# Designing a nanobody against a blue copper protein from Nitrososphaerota

How do you get a nanobody to settle on a surface made almost entirely of loops? This site, on a blue (type 1) copper domain-containing protein from Nitrososphaerota, mixes hydrophobic side chains with serines, threonines and an aspartate. A binder has to cover nonpolar surface without leaving polar groups buried and unpaired.

Target sequence: MEEAPMEEAPMEEAPMEPETVEVSIPKGTSTPGCEANEKCFIPSTVTTSVGSTVIWTNDDSAAHTVTSGTAVNGPDGVFDSSILMSGKTFEHTFDEAGSYDYFCVVHPWMTGKVIVV

Starting nanobody (VHH): QVQLQESGGGLVMTGGSLRLSCAVSGRTSNIWLLAWFRQAPGKEREFVSGMLVGNGKIYSADSVKDRFTISRDKTKNTVYLQMNSLKPEDTAVYYCAAKVGDTDESSGRIVWPYYWGQGTQVTVSS

In silico complex, binder last:
């Protein structure tokens, strides 16, 4: 839909609109298998706007990480939760547009992506 | 393939210290992570502390991060776990592990096998 002739003043495409997006690391992800259906991080791909914050919660019983980069190339230094224990949260605010792959260092089959527009 | 041999386990009193060693030999070129895991009776094997080989970054479980320190001597191909302020709940078999990253460039498939040592028993008495 092109931007409707909106009666409201705010533009729906405002790039600096802050939002908070939640991502879960669900139970059972420390055992291989979740990657087959992209369910190691739920949702596995987040699309959001510049200025938004993503909050990961470790809902699994095992420890995990949320580490930017890929298993092939290693951590890229943009964000890293370190060891995220069961029930704990990690958050990162994305101030630049781009595509941010991330993974778990302990369980490298666990991958996700944040797309910031 | 990589081979791992642990040593340094034993019996220690609560509050004591131990240093575990892991000799790393064989093929070492694709090691992604060198780590210590432990398994207590009736429990799942759990991550204790690990070090990324490429940049030396250390990851430790919260329950041990202020008491246990992983380190590596590249010239001796040896990984250590310094364990201080030991508690009875630290009683476990401790395993040295190497996570190897192997990427098939033609398919892009990544295979992440762990290679494990035989384990060394640590017993912390009250």
């Amino acid at each position: 839909m092109e931007e409707a002739p909106m009666e409201e003043a705010p533009m729906e495409e405002a790039p600096m609109e802050p939002e908070t997006v939640e991502v879960s690391i669900p139970k059972g992800t420390s055992t291989p298998g979740c990657e087959a259906n992209e369910k190691c991080f739920i949702p596995s791909t987040v699309t959001t706007s510049v200025g938004s914050t993503v909050i990961w919660t470790n809902d699994d019983s095992a420890a995990h990480t949320v580490t930017s980069g890929t298993a092939v190339n290693g951590p890229d230094g943009v964000f890293d939760s370190s060891i995220l224990m069961s029930g704990k949260t990690f958050e990162h605010t994305f101030d630049e547009a781009g595509s941010y792959d991330y993974f778990c260092v302990v369980h490298p089959w666990m991958t996700g992506k944040v797309i910031v527009v | 393939q990589v081979q791992l041999q642990e040593s340094g386990g034993g019996l220690v009193m609560t509050g004591g210290s131990l240093r575990l060693s892991c000799a790393v030999s064989g093929r070492t070129s694709n090691i992604w992570l060198l780590a210590w895991f432990r398994q207590a009776p009736g429990k799942e094997r759990e991550f204790v502390s690990g070090m990324l080989v490429g940049n030396g970054k250390i990851y430790s479980a919260d329950s041990v991060k202020d008491r246990f320190t992983i380190s590596r001597d590249k010239t001796k191909n040896t990984v250590y776990l310094q364990m201080n302020s030991l508690k009875p709940e630290d009683t476990a078999v401790y395993y040295c592990a190497a996570k190897v990253g192997d990427t098939d460039e033609s398919s892009g498939r990544i295979v992440w096998p762990y290679y494990w040592g035989q384990g060394t028993q640590v017993t912390v008495s009250s």

All structures here were predicted, and every verdict on binding was computed from them rather than measured. Each variant was compared with the parent sequence, meaning the best design up to that point. Numbering is sequential along each chain and follows no antibody scheme.

## 1. D102V

D102V, in the binder's CDR3, was predicted to be harmful. It traded a carboxylate for a branched hydrocarbon, but neither version could be placed reliably on the target, so no contact explained the result.

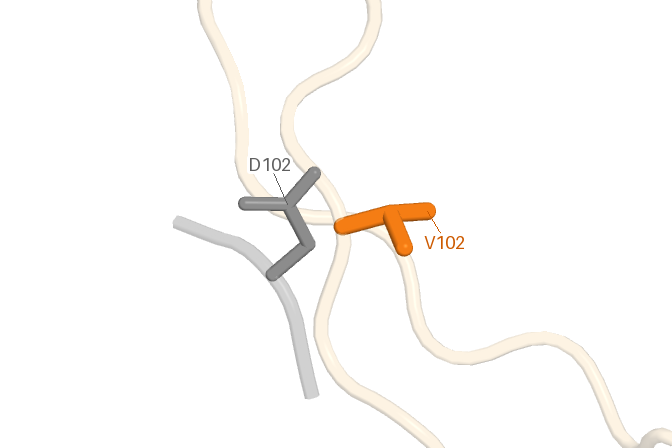
D102V with the old binder laid onto the new pose, old side chain gray and new orange; target residues, blue in the close-ups, are too distant to appear here. In every panel, a dashed line is a polar contact in that particular model; only those that persist from model to model count as bonds in the text.

## 2. L33W+Y114W

L33W in CDR1 and Y114W in CDR3 were together predicted to be harmful. The added aromatic bulk left the binding geometry uncertain, and neither substitution was kept.

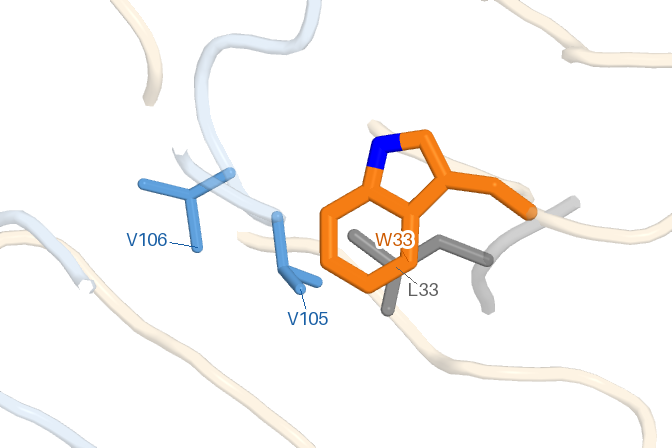
L33W beside target V105 and V106.

## 3. Y59L

The prediction for Y59L, in CDR2, was also harmful. Leucine removed an aromatic ring and a hydroxyl, though without a dependable complex the loss could not be traced to an interaction. The starting design remained the parent sequence.

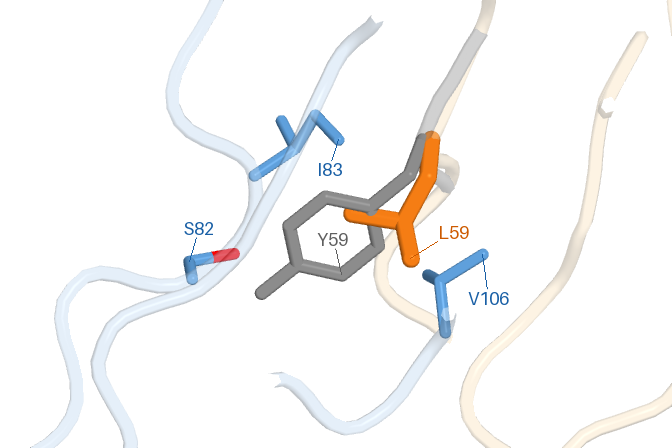
Y59L near target S82, I83 and V106, with the old binder laid onto the new pose.

## 4. P113T

P113T, in CDR3, was predicted to be very helpful and was carried forward. The nanobody now took up a well-defined position, yet T113 itself made no consistent contact with the target.

The effect was therefore probably indirect. Proline restricts the backbone and lacks an amide hydrogen, so threonine may have let CDR3 adopt a shape that presented its other residues better.

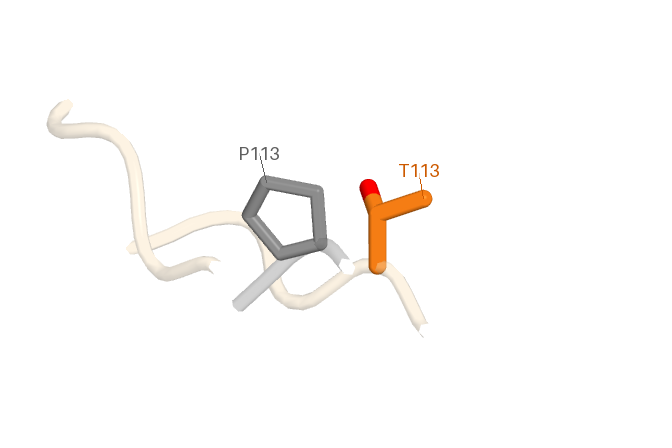
P113T, with no target residue close enough to draw.

## 5. L33F+N55D

Combining L33F in CDR1 with N55D in CDR2 was predicted to be harmful, and both were dropped. L33 had only grazed target V105 and V106, whereas F33 rested against V106. Binder position 55 stayed in marginal contact with target P75.

Closer packing thus did not guarantee a better design. The ring may have fitted awkwardly, or the new charge may have been unwelcome beside a nonpolar residue, but the pair could not be separated.

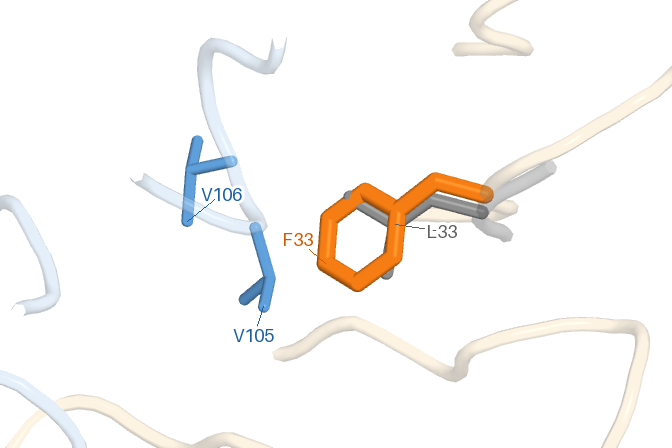
L33F beside target V105 and V106.

## 6. W32Y+V111I

W32Y in CDR1 plus V111I in CDR3 was predicted to be helpful, and both entered the parent sequence. W32 had lain against target A71, F103 and P108 while hydrogen-bonding to the backbone of V105. Y32 kept that bond and the A71 and P108 contacts, and leaned on V105 in place of F103.

Binder position 111 had no persistent target contact before or after. A better fit of the smaller ring is plausible, but an indirect contribution from I111 could not be excluded.

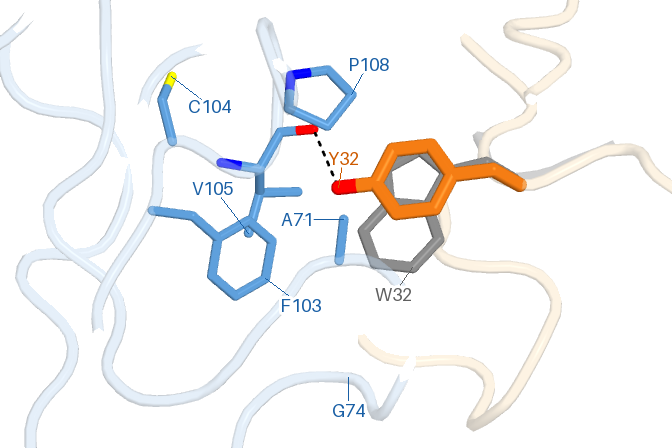
W32Y among target A71, F103, V105 and P108.

## 7. Y32N

Y32N was predicted to be very harmful and was discarded. Y32 had covered target A71, V105 and P108 and bonded to the V105 backbone; with asparagine, the complex was no longer reliably defined. Asparagine can form hydrogen bonds, but probably lacked the reach and nonpolar surface needed here.

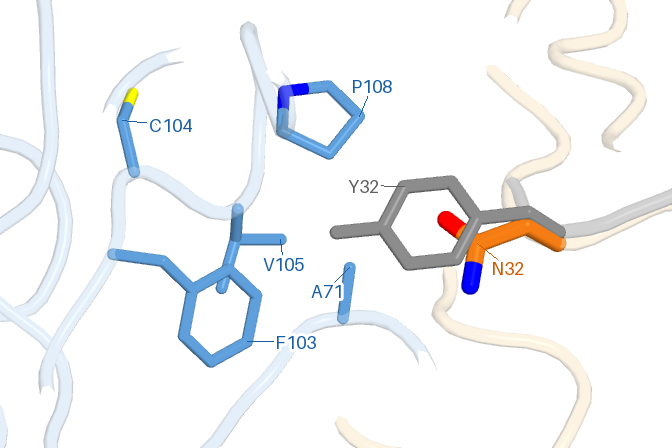
Y32N laid onto the earlier pose, near target A71, V105 and P108.

## 8. Y59R

Y59R came out as very harmful in the prediction, so tyrosine stayed. In the parent sequence, Y59 nestled among target T65, D80, S82, I83 and V105 and hydrogen-bonded to D80. Arginine could in principle pair with that aspartate, yet the variant found no convincing placement. Complementary charge apparently could not replace a rigid ring with a polar tip.

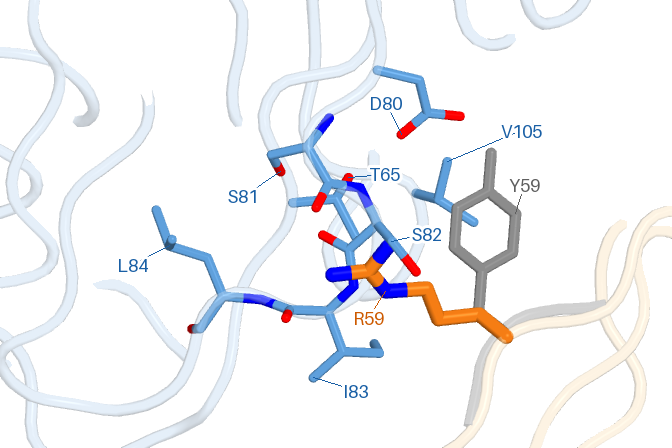
Y59R laid onto the earlier pose, near target T65, D80, S82, I83 and V105.

## 9. K57Y

The CDR2 substitution K57Y was predicted to be very harmful and was not kept. K57 had formed a salt bridge with target D80. Y57 lay against target P75 instead, and binder Y32 lost its packing with target V105. The new contact seemingly did not repay the lost charge pair and the disturbance in CDR1.

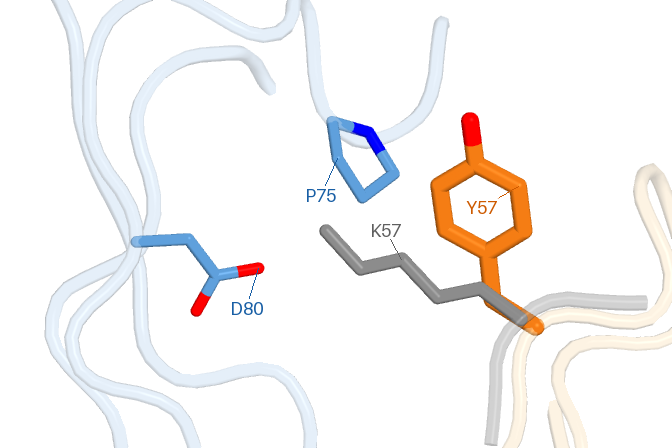
K57Y with target P75 and D80.

## 10. Y59W

Y59W was predicted to be very harmful, leaving the parent sequence unchanged. Tyrosine's fit between target T65, I83 and V105 gave way to an uncertain complex. Aromatic character alone was evidently insufficient: the indole may have been too broad, or unable to reproduce the hydroxyl's bond to target D80.

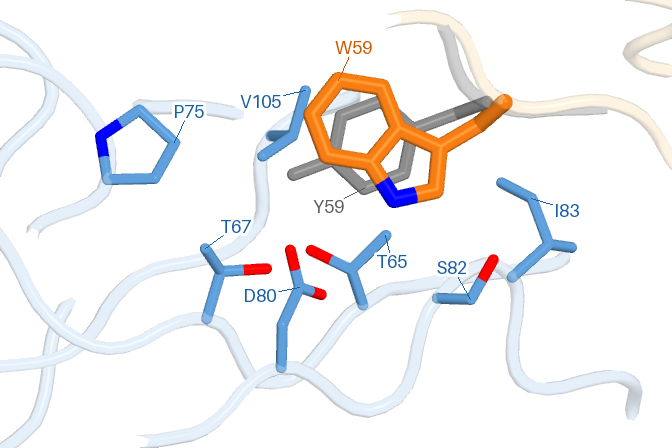
Y59W laid onto the earlier pose, near target T65, D80, I83 and V105.

## 11. Y32I+L33W

The neighbouring CDR1 substitutions Y32I+L33W were predicted to be very harmful and were rejected. No trustworthy binding geometry remained. Isoleucine could not supply Y32's side-chain hydrogen bond to target V105, while tryptophan may have crowded the spot where L33 brushed target V105 and V106. Either or both could have been responsible.

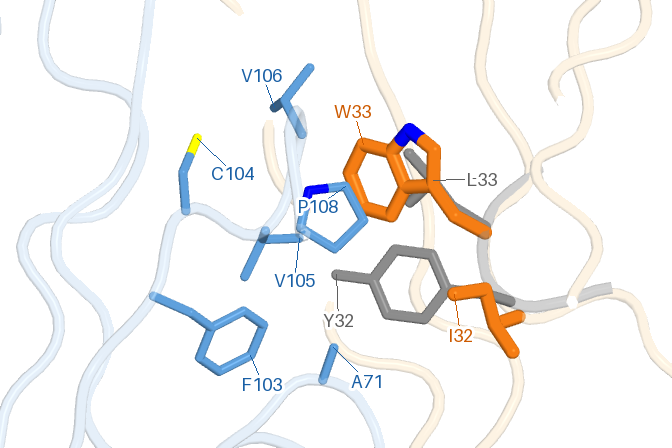
Y32I+L33W laid onto the earlier pose, near target A71, V105, V106 and P108.

## 12. G54S+D102V

G54S in CDR2 with D102V in CDR3 was predicted to be harmless, but offered no clear gain and was not adopted. Neither position engaged the target consistently before or after, which may explain the tolerance. D102V alone had been harmful in the starting design, so its effect may depend on the surrounding sequence.

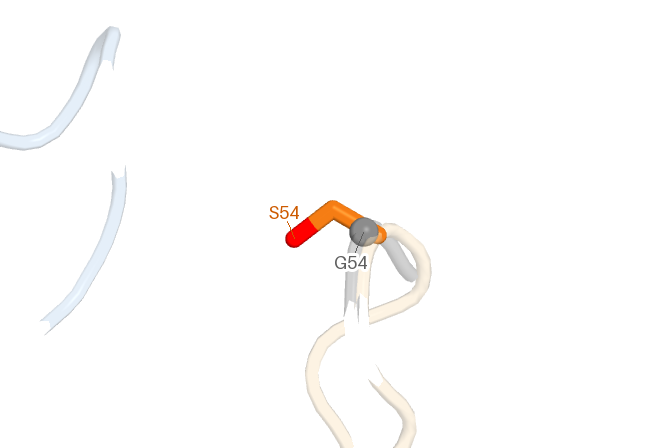
G54S, with no target residue within drawing distance.

## 13. L52H

For L52H, in CDR2, the prediction was very harmful, and leucine was retained. L52 had sat against target P75 and V105, whereas the histidine variant could not be positioned with confidence. Those hydrocarbon side chains offer nothing to imidazole's nitrogens, so burying it there was probably costly.

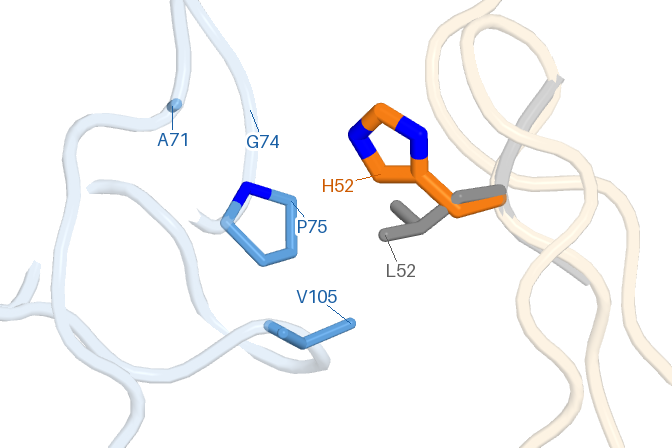
L52H laid onto the earlier pose, near target A71, G74, P75 and V105.

## 14. Y32W+T113P

The double reversion Y32W+T113P was predicted to be very harmful and was set aside. The defined complex, including Y32's contacts with target A71, V105 and P108, was lost.

Because W32 had already supported a defined complex alongside T113, proline was the likelier cause. This variant differed from the start only by V111I, so I111 alone did not settle the binder.

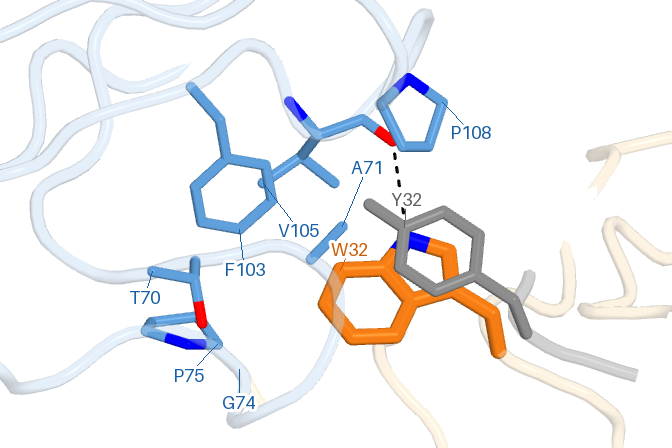
Y32W among target A71, P75, F103, V105 and P108.

## 15. L33M+Y59Q

L33M+Y59Q was predicted to be very harmful, and neither substitution was carried forward. The variant had no reliable orientation on the target. L33 had been peripheral, while Y59 had packed extensively and bonded to target D80, making the lost ring the stronger suspect, although methionine may have contributed.

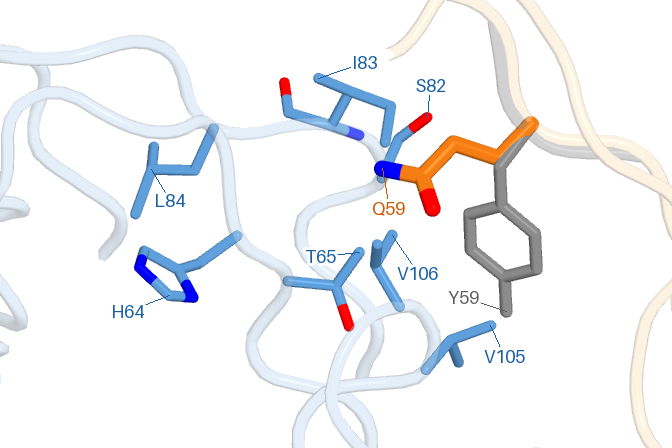
Y59Q laid onto the earlier pose, near target T65, S82, I83 and V105.

## 16. K99A+S107T

K99A+S107T, both in CDR3, was predicted to be very helpful, and the pair was kept. K99 had skimmed target V106, P108 and W109, whereas A99 made no lasting contact. Neither did serine or threonine at binder position 107. Elsewhere, binder Y114 gained packing against target W109, and the salt bridge from binder K57 to target D80 disappeared.

Removing a long, charged side chain from beside a hydrophobic patch may have let Y114 move in, though K99A was never tested alone. The salt bridge was evidently dispensable in this background.

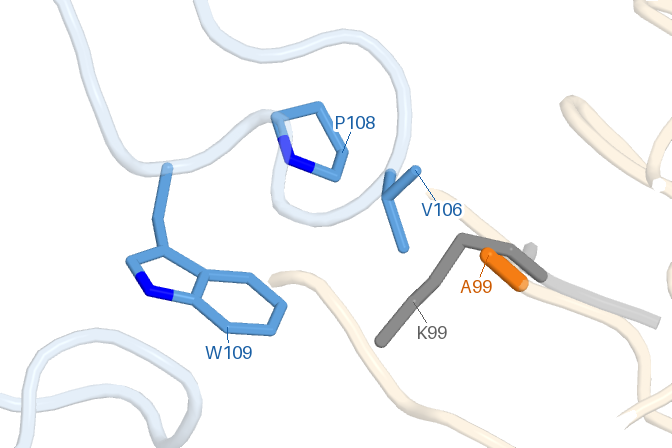
K99A beside target V106, P108 and W109.

## The resulting design

The best design came from variant 16. It carried W32Y+K99A+S107T+V111I+P113T, had a confidently modelled interface, and was predicted to be far better than the start.

Final sequence: QVQLQESGGGLVMTGGSLRLSCAVSGRTSNIYLLAWFRQAPGKEREFVSGMLVGNGKIYSADSVKDRFTISRDKTKNTVYLQMNSLKPEDTAVYYCAAAVGDTDESTGRIIWTYYWGQGTQVTVSS

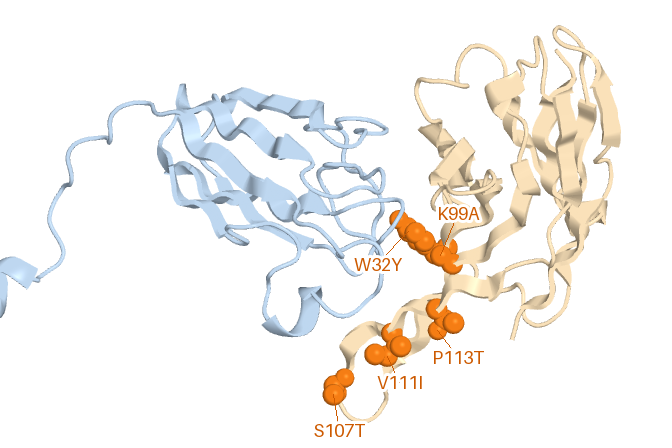
The final complex, with the target pale blue, the binder pale orange and side chains that differ from the start as orange spheres.

## What this target wants from a binder

The predictions favored tyrosines that combined packing with a hydrogen bond. Binder Y32 covered target A71, V105 and P108 and bonded to the V105 backbone, a job tryptophan could also largely do. Binder Y59 spanned target T65, S82, I83 and V105 and bonded to D80, and every variant replacing it fared worse. Binder Y114 met target W109 and bonded to the V106 backbone.

Hydrophobic side chains filled in around them: binder L52 against target P75 and V105, W112 against target A71, P108 and W109, and framework F47 against target I83 and V106. Framework E44 added a hydrogen bond to target S61. E44, F47 and W112 were never varied, so their roles rest on the model alone.

On the binder, the predictions favored threonine over proline at 113, alanine at 99 together with threonine at 107, and lysine over tyrosine at 57. They argued against nonaromatic residues at 32, histidine at 52 and, less certainly because it was only changed in pairs, replacing leucine at 33.